# Shaping a minibinder for the EH domain of End3

The target is the EH domain of actin cytoskeleton-regulatory complex protein End3 from Vanderwaltozyma polyspora.

Target sequence: DKKSYENILSGIQTATDGSYSYSSTTLVLKSKFFNIGTSDFEKTWKLVNPKNFASIDKDPTLYFIHILRQRNDLGCNIPSELPKALLDSFSKE

Starting binder, 69 residues: SNPQKAKIFIEGLDIYGKEQGYDPNIVKIAKDAAKEPKHQDKMKKFLGGDYKNVNKDLDEIFDEAKKLA

Predicted starting complex, target first:
């Protein structure tokens, strides 16, 4: 549910421009998702942030949370890549 | 109070330190500093579920660690 992910987002510290860092997001998620190992956090962050920005916008952060929740709750695999059209939508200026 | 959350807070120094590019010796000093009374409020805040200032709190611990290095 998108509303539940936005509630999680509201508790995460953001940068001045409203973007989300790996550390602030992951510490919140580690406190909520106990079936996710550190390598899965790192892998998924790279998946939604392939250019390795220090912080990312709301939409890629929501996908980060969603993928990890599906893995935590249902044991779903982390995809090896995301569709290019989706990734392009994360980087819109 | 929650040993699992306390470990996550200390792990946060590893995560944030790596993110900021800090030398491993600075990260080690930061982990030691995080246990000192002057930073105890930061751990207690995290254990109580308040994450809104977590990077600011970790950064303050690293500011001390950099001075001690």
């Amino acid at each position: 549910d998108k509303k539940s992910y936005e509630n999680i987002l509201s508790g995460i510290q953001t940068a001045t421009d409203g973007s989300y860092s790996y550390s602030s997001t992951t510490l919140v998620l580690k406190s909520k998702f106990f079936n996710i190992g550190t390598s899965d956090f790192e892998k998924t962050w790279k998946l939604v942030n392939p250019k390795n920005f220090a912080s990312i916008d709301k939409d890629p952060t929501l996908y980060f949370i969603h993928i990890l929740r599906q893995r935590n709750d249902l044991g779903c695999n982390i995809p090896s890549e995301l569709p290019k059209a989706l990734l392009d939508s994360f980087s819109k200026e | 109070s929650n040993p699992q959350k306390a470990k996550i807070f200390i792990e946060g120094l590893d995560i944030y330190g790596k993110e900021q590019g800090y030398d491993p010796n600075i990260v080690k000093i930061a982990k030691d500093a995080a246990k000192e009374p002057k930073h105890q409020d930061k751990m207690k805040k995290f254990l109580g579920g308040d994450y809104k200032n977590v990077n600011k709190d970790l950064d303050e611990i690293f500011d001390e660690a950099k001075k001690l290095a």

The site centres on the target's helical stretch from Tyr22 to Ser31. The binder's first helix lies against target Tyr22, Ser23, Lys30 and Phe34, forming salt bridges with target Lys30 and Glu42. The start of its fourth helix meets target Gln13 and a cluster of target serines, Ser21, Ser23 and Ser24.

All structures are computed, and each outcome comes from comparing predicted interfaces, with nothing measured. Each design is compared with the parent, the best design so far. Residues belong to the binder unless marked as the target's.

## The serine cluster

Design 1. Would the N55D+K56T variant outcompete the starting binder for the target?

Result: Yes, plausibly by a wide margin, and it becomes the parent. Asp55 keeps the hydrogen bonds of Asn55 and adds bonds to the side chain and backbone of target Ser24. A carboxylate suits the start of a helix, where backbone amides and serine hydroxyls can donate to it. Lys56 bonds to target Gln13 only through its backbone, while Thr56 also uses its side chain. Either change could carry the gain.

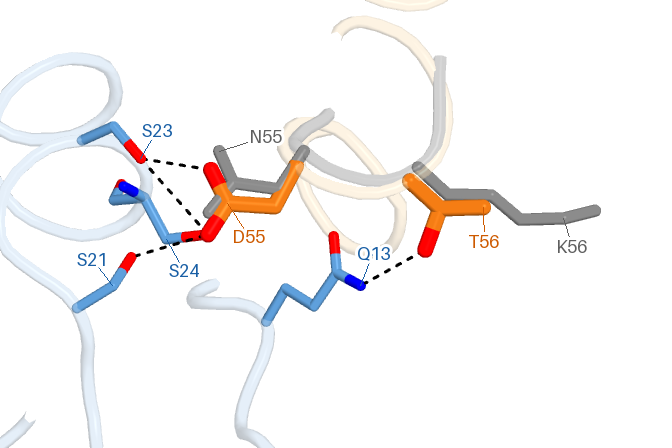
N55D+K56T beside target Gln13, Ser21, Ser23 and Ser24, with old side chains gray, new ones orange and target residues blue. Only one of the repeated predictions is pictured each time, with dashes for its possible hydrogen bonds; some don't hold up in repeat predictions, and the text doesn't count them.

Design 2. How would binding shift if the parent took on E19I+D55T+L58I?

Result: It would likely weaken greatly, and no reliable pose emerges. Isoleucine cannot reproduce the hydrogen bonds from Glu19 to target Ser23, and threonine lacks the charge that Asp55 brings to the serines. Leu58 only grazes target Leu27. The polar losses are a reasonable explanation, though none is isolated.

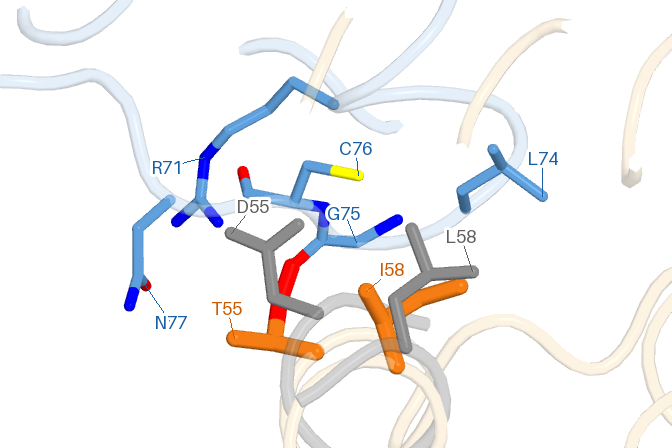
D55T+L58I with target Arg71, Leu74 and Cys76, the parent overlaid on the new pose.

Design 3. Is E11N+D55H likely to strengthen binding?

Result: No, it probably weakens it severely, leaving the binder's placement uncertain. Neutral asparagine cannot replace the salt bridge between Glu11 and target Lys30, and a histidine ring may fit poorly among the serines that bond to Asp55.

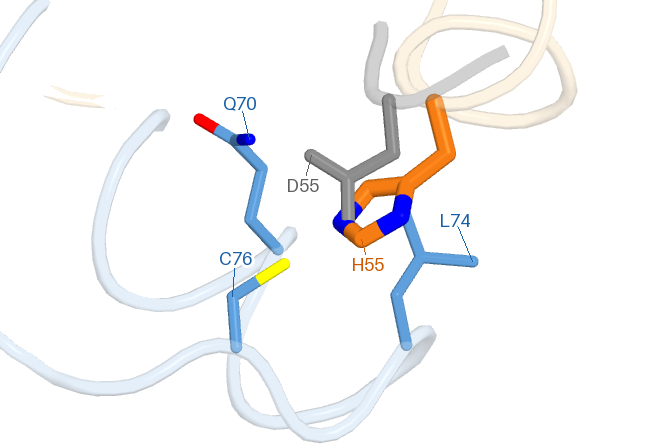
D55H with target Gln70, Leu74 and Cys76, the parent overlaid on the new pose.

## Along the target's central helix

Design 4. Would Y16N+Y51S outcompete the parent?

Result: No, plausibly it would lose badly, with no dependable binding mode. In the parent, Tyr16 rests against target Ser23, and Tyr51 covers target Val28 and Ser31. Small polar replacements probably cannot fill the space these rings occupy.

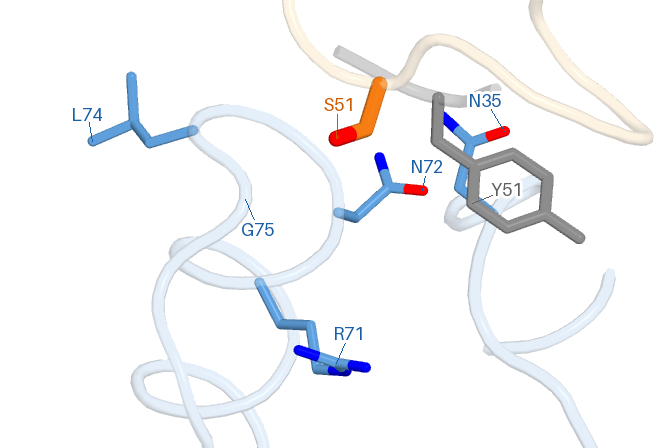
Y51S with target Asn35, Arg71 and Leu74, the parent overlaid on the new pose.

Design 5. How would binding respond to G12Y+Y51M?

Result: It would likely fall sharply, and the pose is unresolved. Gly12 lies just within reach of target Leu27, so a tyrosine there may be crowded. Methionine also lacks the flat ring that Tyr51 lays on target Val28 and Ser31.

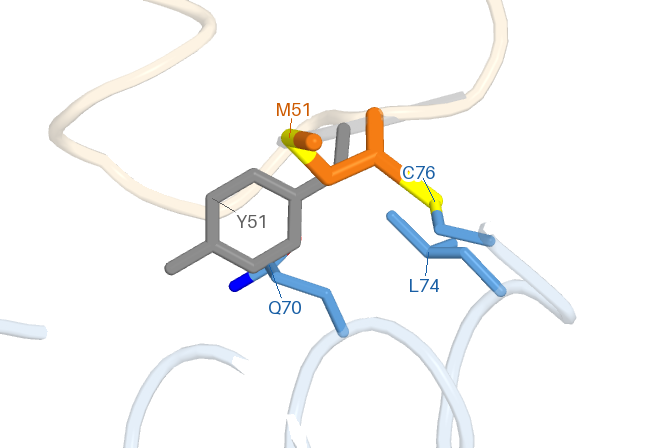
Y51M with target Gln70, Leu74 and Cys76, the parent overlaid on the new pose.

Design 6. Is Q4A+I15L+V54I likely to tighten binding?

Result: No, it probably loosens it greatly, and no trustworthy complex is predicted. In the parent, Gln4 contacts target Phe34, Ile15 meets target Tyr22 and Ser23, and Val54 sits on target Ser24. The changes at 15 and 54 preserve hydrophobicity, so shape may matter, but their effects cannot be separated from the trimming of Gln4.

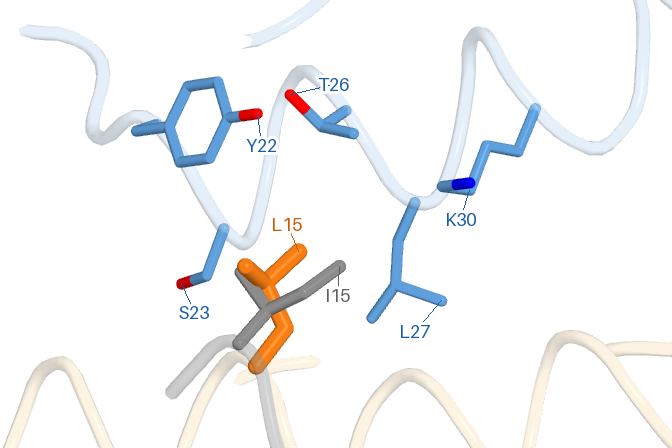
I15L beside target Tyr22, Ser23, Thr26, Leu27 and Lys30.

## The binder's loops and first helix

Design 7. Would N53H beat the parent to the target?

Result: No, plausibly it would lose by a long way. Asn53, in the loop before helix 4, only brushes target Gln13, yet with histidine the binder cannot be placed reliably. The contacts do not explain so large an effect.

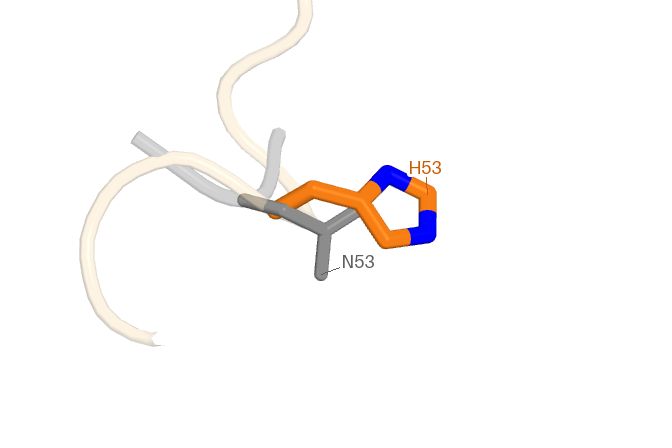
N53H with the parent overlaid on the new pose and no target residue near enough to draw.

Design 8. How would binding shift with E36K?

Result: It would probably not shift, and the parent stays. Neither glutamate nor lysine makes lasting target contact from this loop. The salt bridge from Lys18 to target Glu42 disappears, suggesting that it is dispensable.

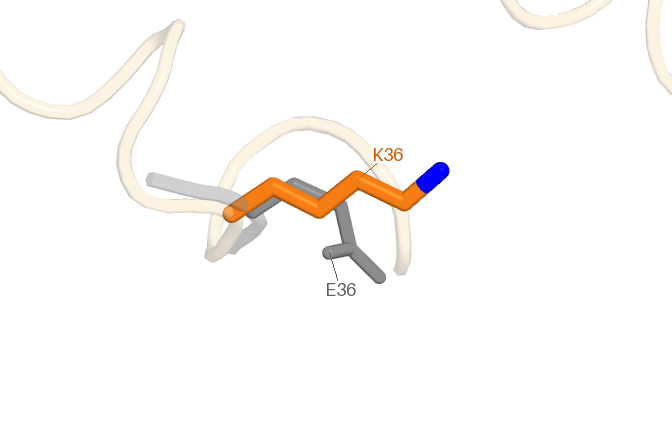
E36K, with no target residue near enough to draw.

Design 9. Is I8L likely to strengthen binding?

Result: No, it probably weakens it greatly. Ile8 lies against target Lys30, whose long carbon chain offers a nonpolar surface, but Leu8 yields no convincing pose. The two are the same size, so branching next to the backbone may be what fits here.

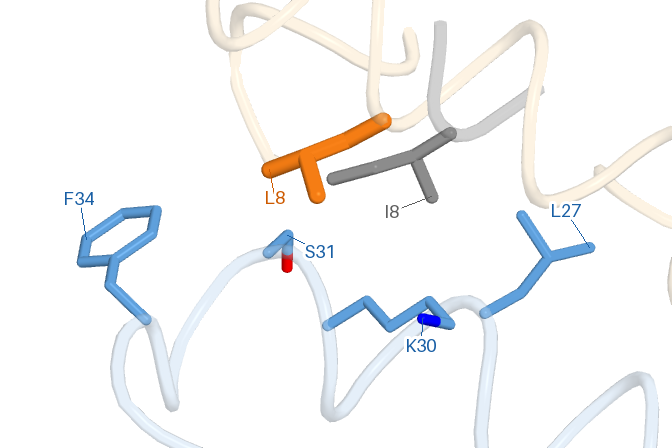
I8L beside target Leu27, Lys30, Ser31 and Phe34.

Design 10. Would P3A+Q4R+A33L outcompete the parent?

Result: Yes, plausibly by a little, and all three changes are carried forward. Arg4 keeps the contact of Gln4 with target Phe34, and its longer side chain donates a hydrogen bond to the backbone of target Lys30. Ile8 also gains contact with target Leu27. Positions 3 and 33 make no stable target contact before or after, though they could contribute through the fold.

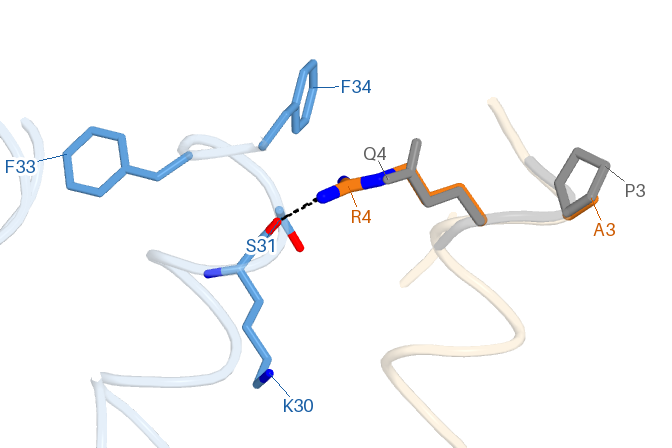
P3A+Q4R with target Lys30, Ser31, Phe33 and Phe34.

## Helices 1 and 4 and the target's Gln13 loop

Design 11. How would binding shift if the parent took on N2D+R4A+D55N?

Result: It would probably stay about the same, so the parent is kept. Ala4 gives up the contacts with target Lys30 and Phe34, Asn55 loses the hydrogen bonds to target Ser24, and position 2 remains off the interface. Ile8 and Glu11 also shed contacts. Unless the changes offset one another, neither Arg4 nor Asp55 appears essential.

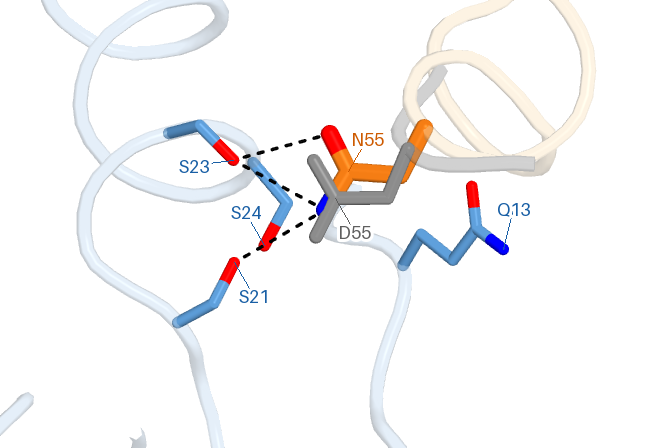
D55N beside target Gln13, Ser21, Ser23 and Ser24.

Design 12. Is G12L+T56D likely to improve binding?

Result: No, it probably makes it much weaker, with no credible pose. Leucine, like tyrosine earlier, may crowd the gap between Gly12 and target Leu27. Aspartate also puts a charge where the Thr56 hydroxyl bonds to target Gln13. Either could be responsible.

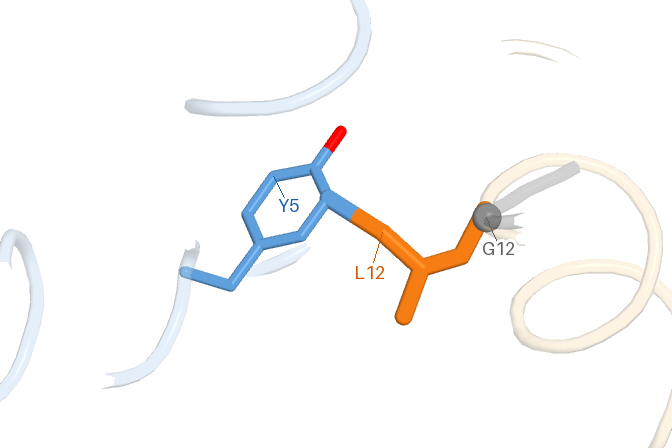
G12L with target Tyr5, the parent overlaid on the new pose.

Design 13. Would N53H, made in the current parent, outcompete it?

Result: Yes, plausibly by a narrow margin, and this design becomes the parent. His53 skims target Gln13 just as Asn53 does, so the contacts offer no explanation. The same change fares very poorly in design 7, before P3A+Q4R+A33L, which may reflect sequence context or variability in the prediction.

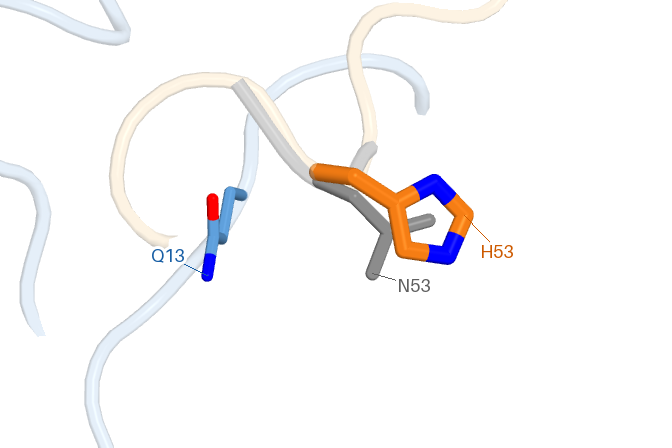
N53H beside target Gln13.

Design 14. How would I8V+D55N affect binding?

Result: It would probably make little difference, and the parent stands. Val8 keeps the contacts of Ile8 with target Leu27 and Lys30, consistent with a preference for beta-branched side chains. Asn55 rests against target Ser24 instead of bonding to it. Contacts rearrange along helix 1, and the Lys18 salt bridge is again lost without evident cost.

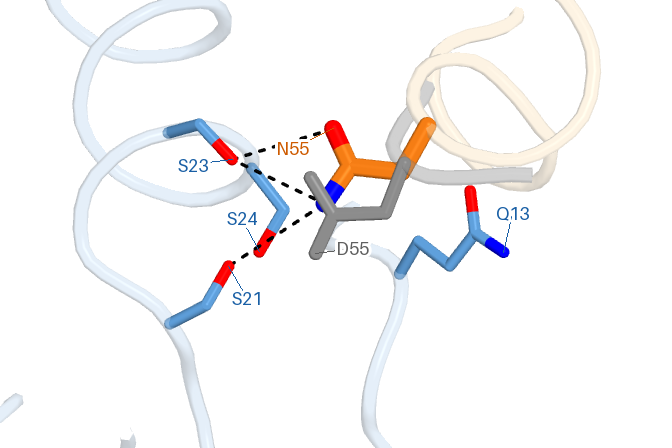
D55N with target Gln13, Ser21, Ser23 and Ser24.

## Target Leu27 and its surroundings

Design 15. Is F46Y likely to strengthen binding?

Result: No, it probably weakens it. Phe46, in helix 3, presses on target Leu27. Tyr46 keeps that contact and adds a hydrogen bond to the same residue's backbone. However, Ile8 loses contact with target Leu27, Tyr16 parts from target Ser23, and Asp55 drops a bond to target Ser24. Accommodating the hydroxyl seems to cost more than its bond returns.

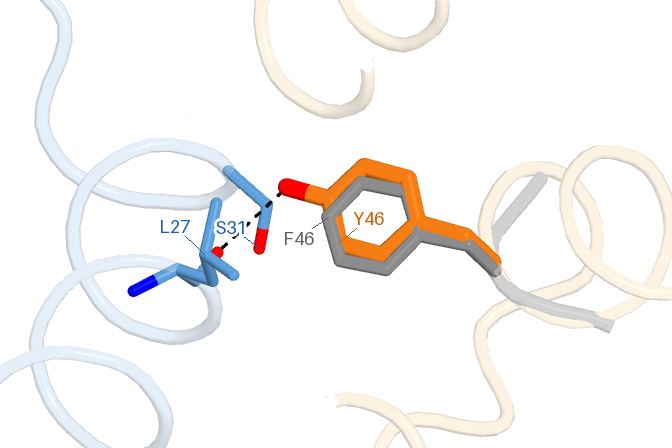
F46Y beside target Leu27 and Ser31.

Design 16. Would K18M+Y51S outcompete the parent?

Result: No, plausibly it would lose heavily. The salt bridge from Lys18 to target Glu42 and the contact of Tyr51 with target Val28 give way to a different pose. Met18 now lies among target Lys2, Tyr5, Leu62, Tyr63 and His66, while Ser51 grazes target Lys92. Since other designs tolerate losing the bridge, the missing ring is the likelier cause.

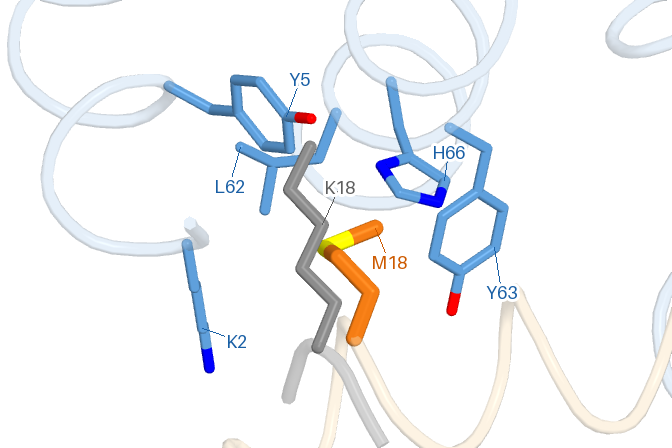
K18M with target Tyr5, Leu62, Tyr63 and His66, the parent overlaid on the new pose.

Design 17. How would binding shift if the parent, now carrying His53, took on G12L+T56D?

Result: It would likely weaken greatly, again with no settled pose. As in design 12, bulk near target Leu27 or loss of the threonine bond to target Gln13 could be the reason.

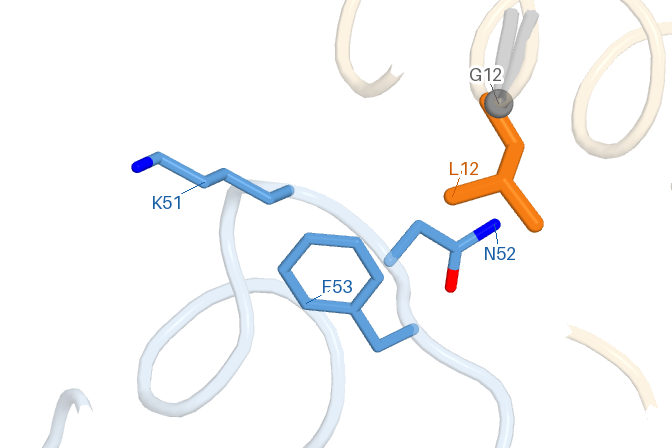
G12L with target Lys51, Asn52 and Phe53, the parent overlaid on the new pose.

## What the interface asks of a binder

The best design carries P3A+Q4R+A33L+N53H+N55D+K56T and is predicted to bind far better than the start, with a confidently modelled interface.

Its sequence: SNARKAKIFIEGLDIYGKEQGYDPNIVKIAKDLAKEPKHQDKMKKFLGGDYKHVDTDLDEIFDEAKKLA

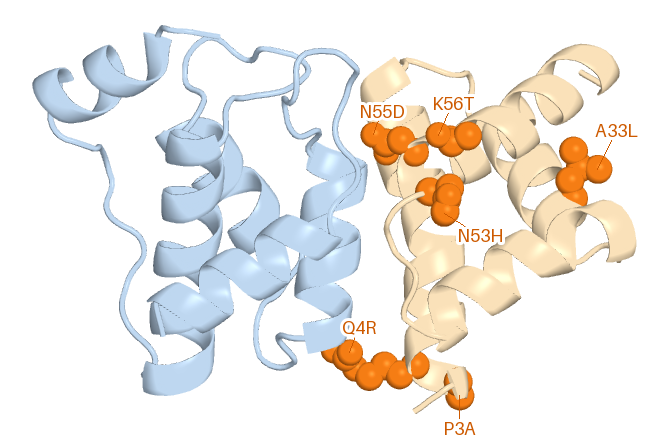
The whole final complex, target pale blue and binder pale orange, with side chains that differ from the start as orange spheres.

The predictions favor compact polar residues at the start of helix 4: aspartate or asparagine at 55 for the target's serines, and threonine at 56 for target Gln13. Along helix 1, they favor isoleucine or valine at 8, against target Leu27 and Lys30. Phenylalanine suits 46, also against target Leu27, while Arg4 and the Lys18 salt bridge look optional.

Evidence from combined changes also supports keeping Glu11 for target Lys30, Glu19 for target Ser23, tiny Gly12, branched Ile15 and Val54, and the rings of Tyr16 and Tyr51. The predictions disfavor leucine at 8 and tyrosine at 46 and, less certainly, bulk at 12, a nonaromatic residue at 51, threonine or histidine at 55, and aspartate at 56.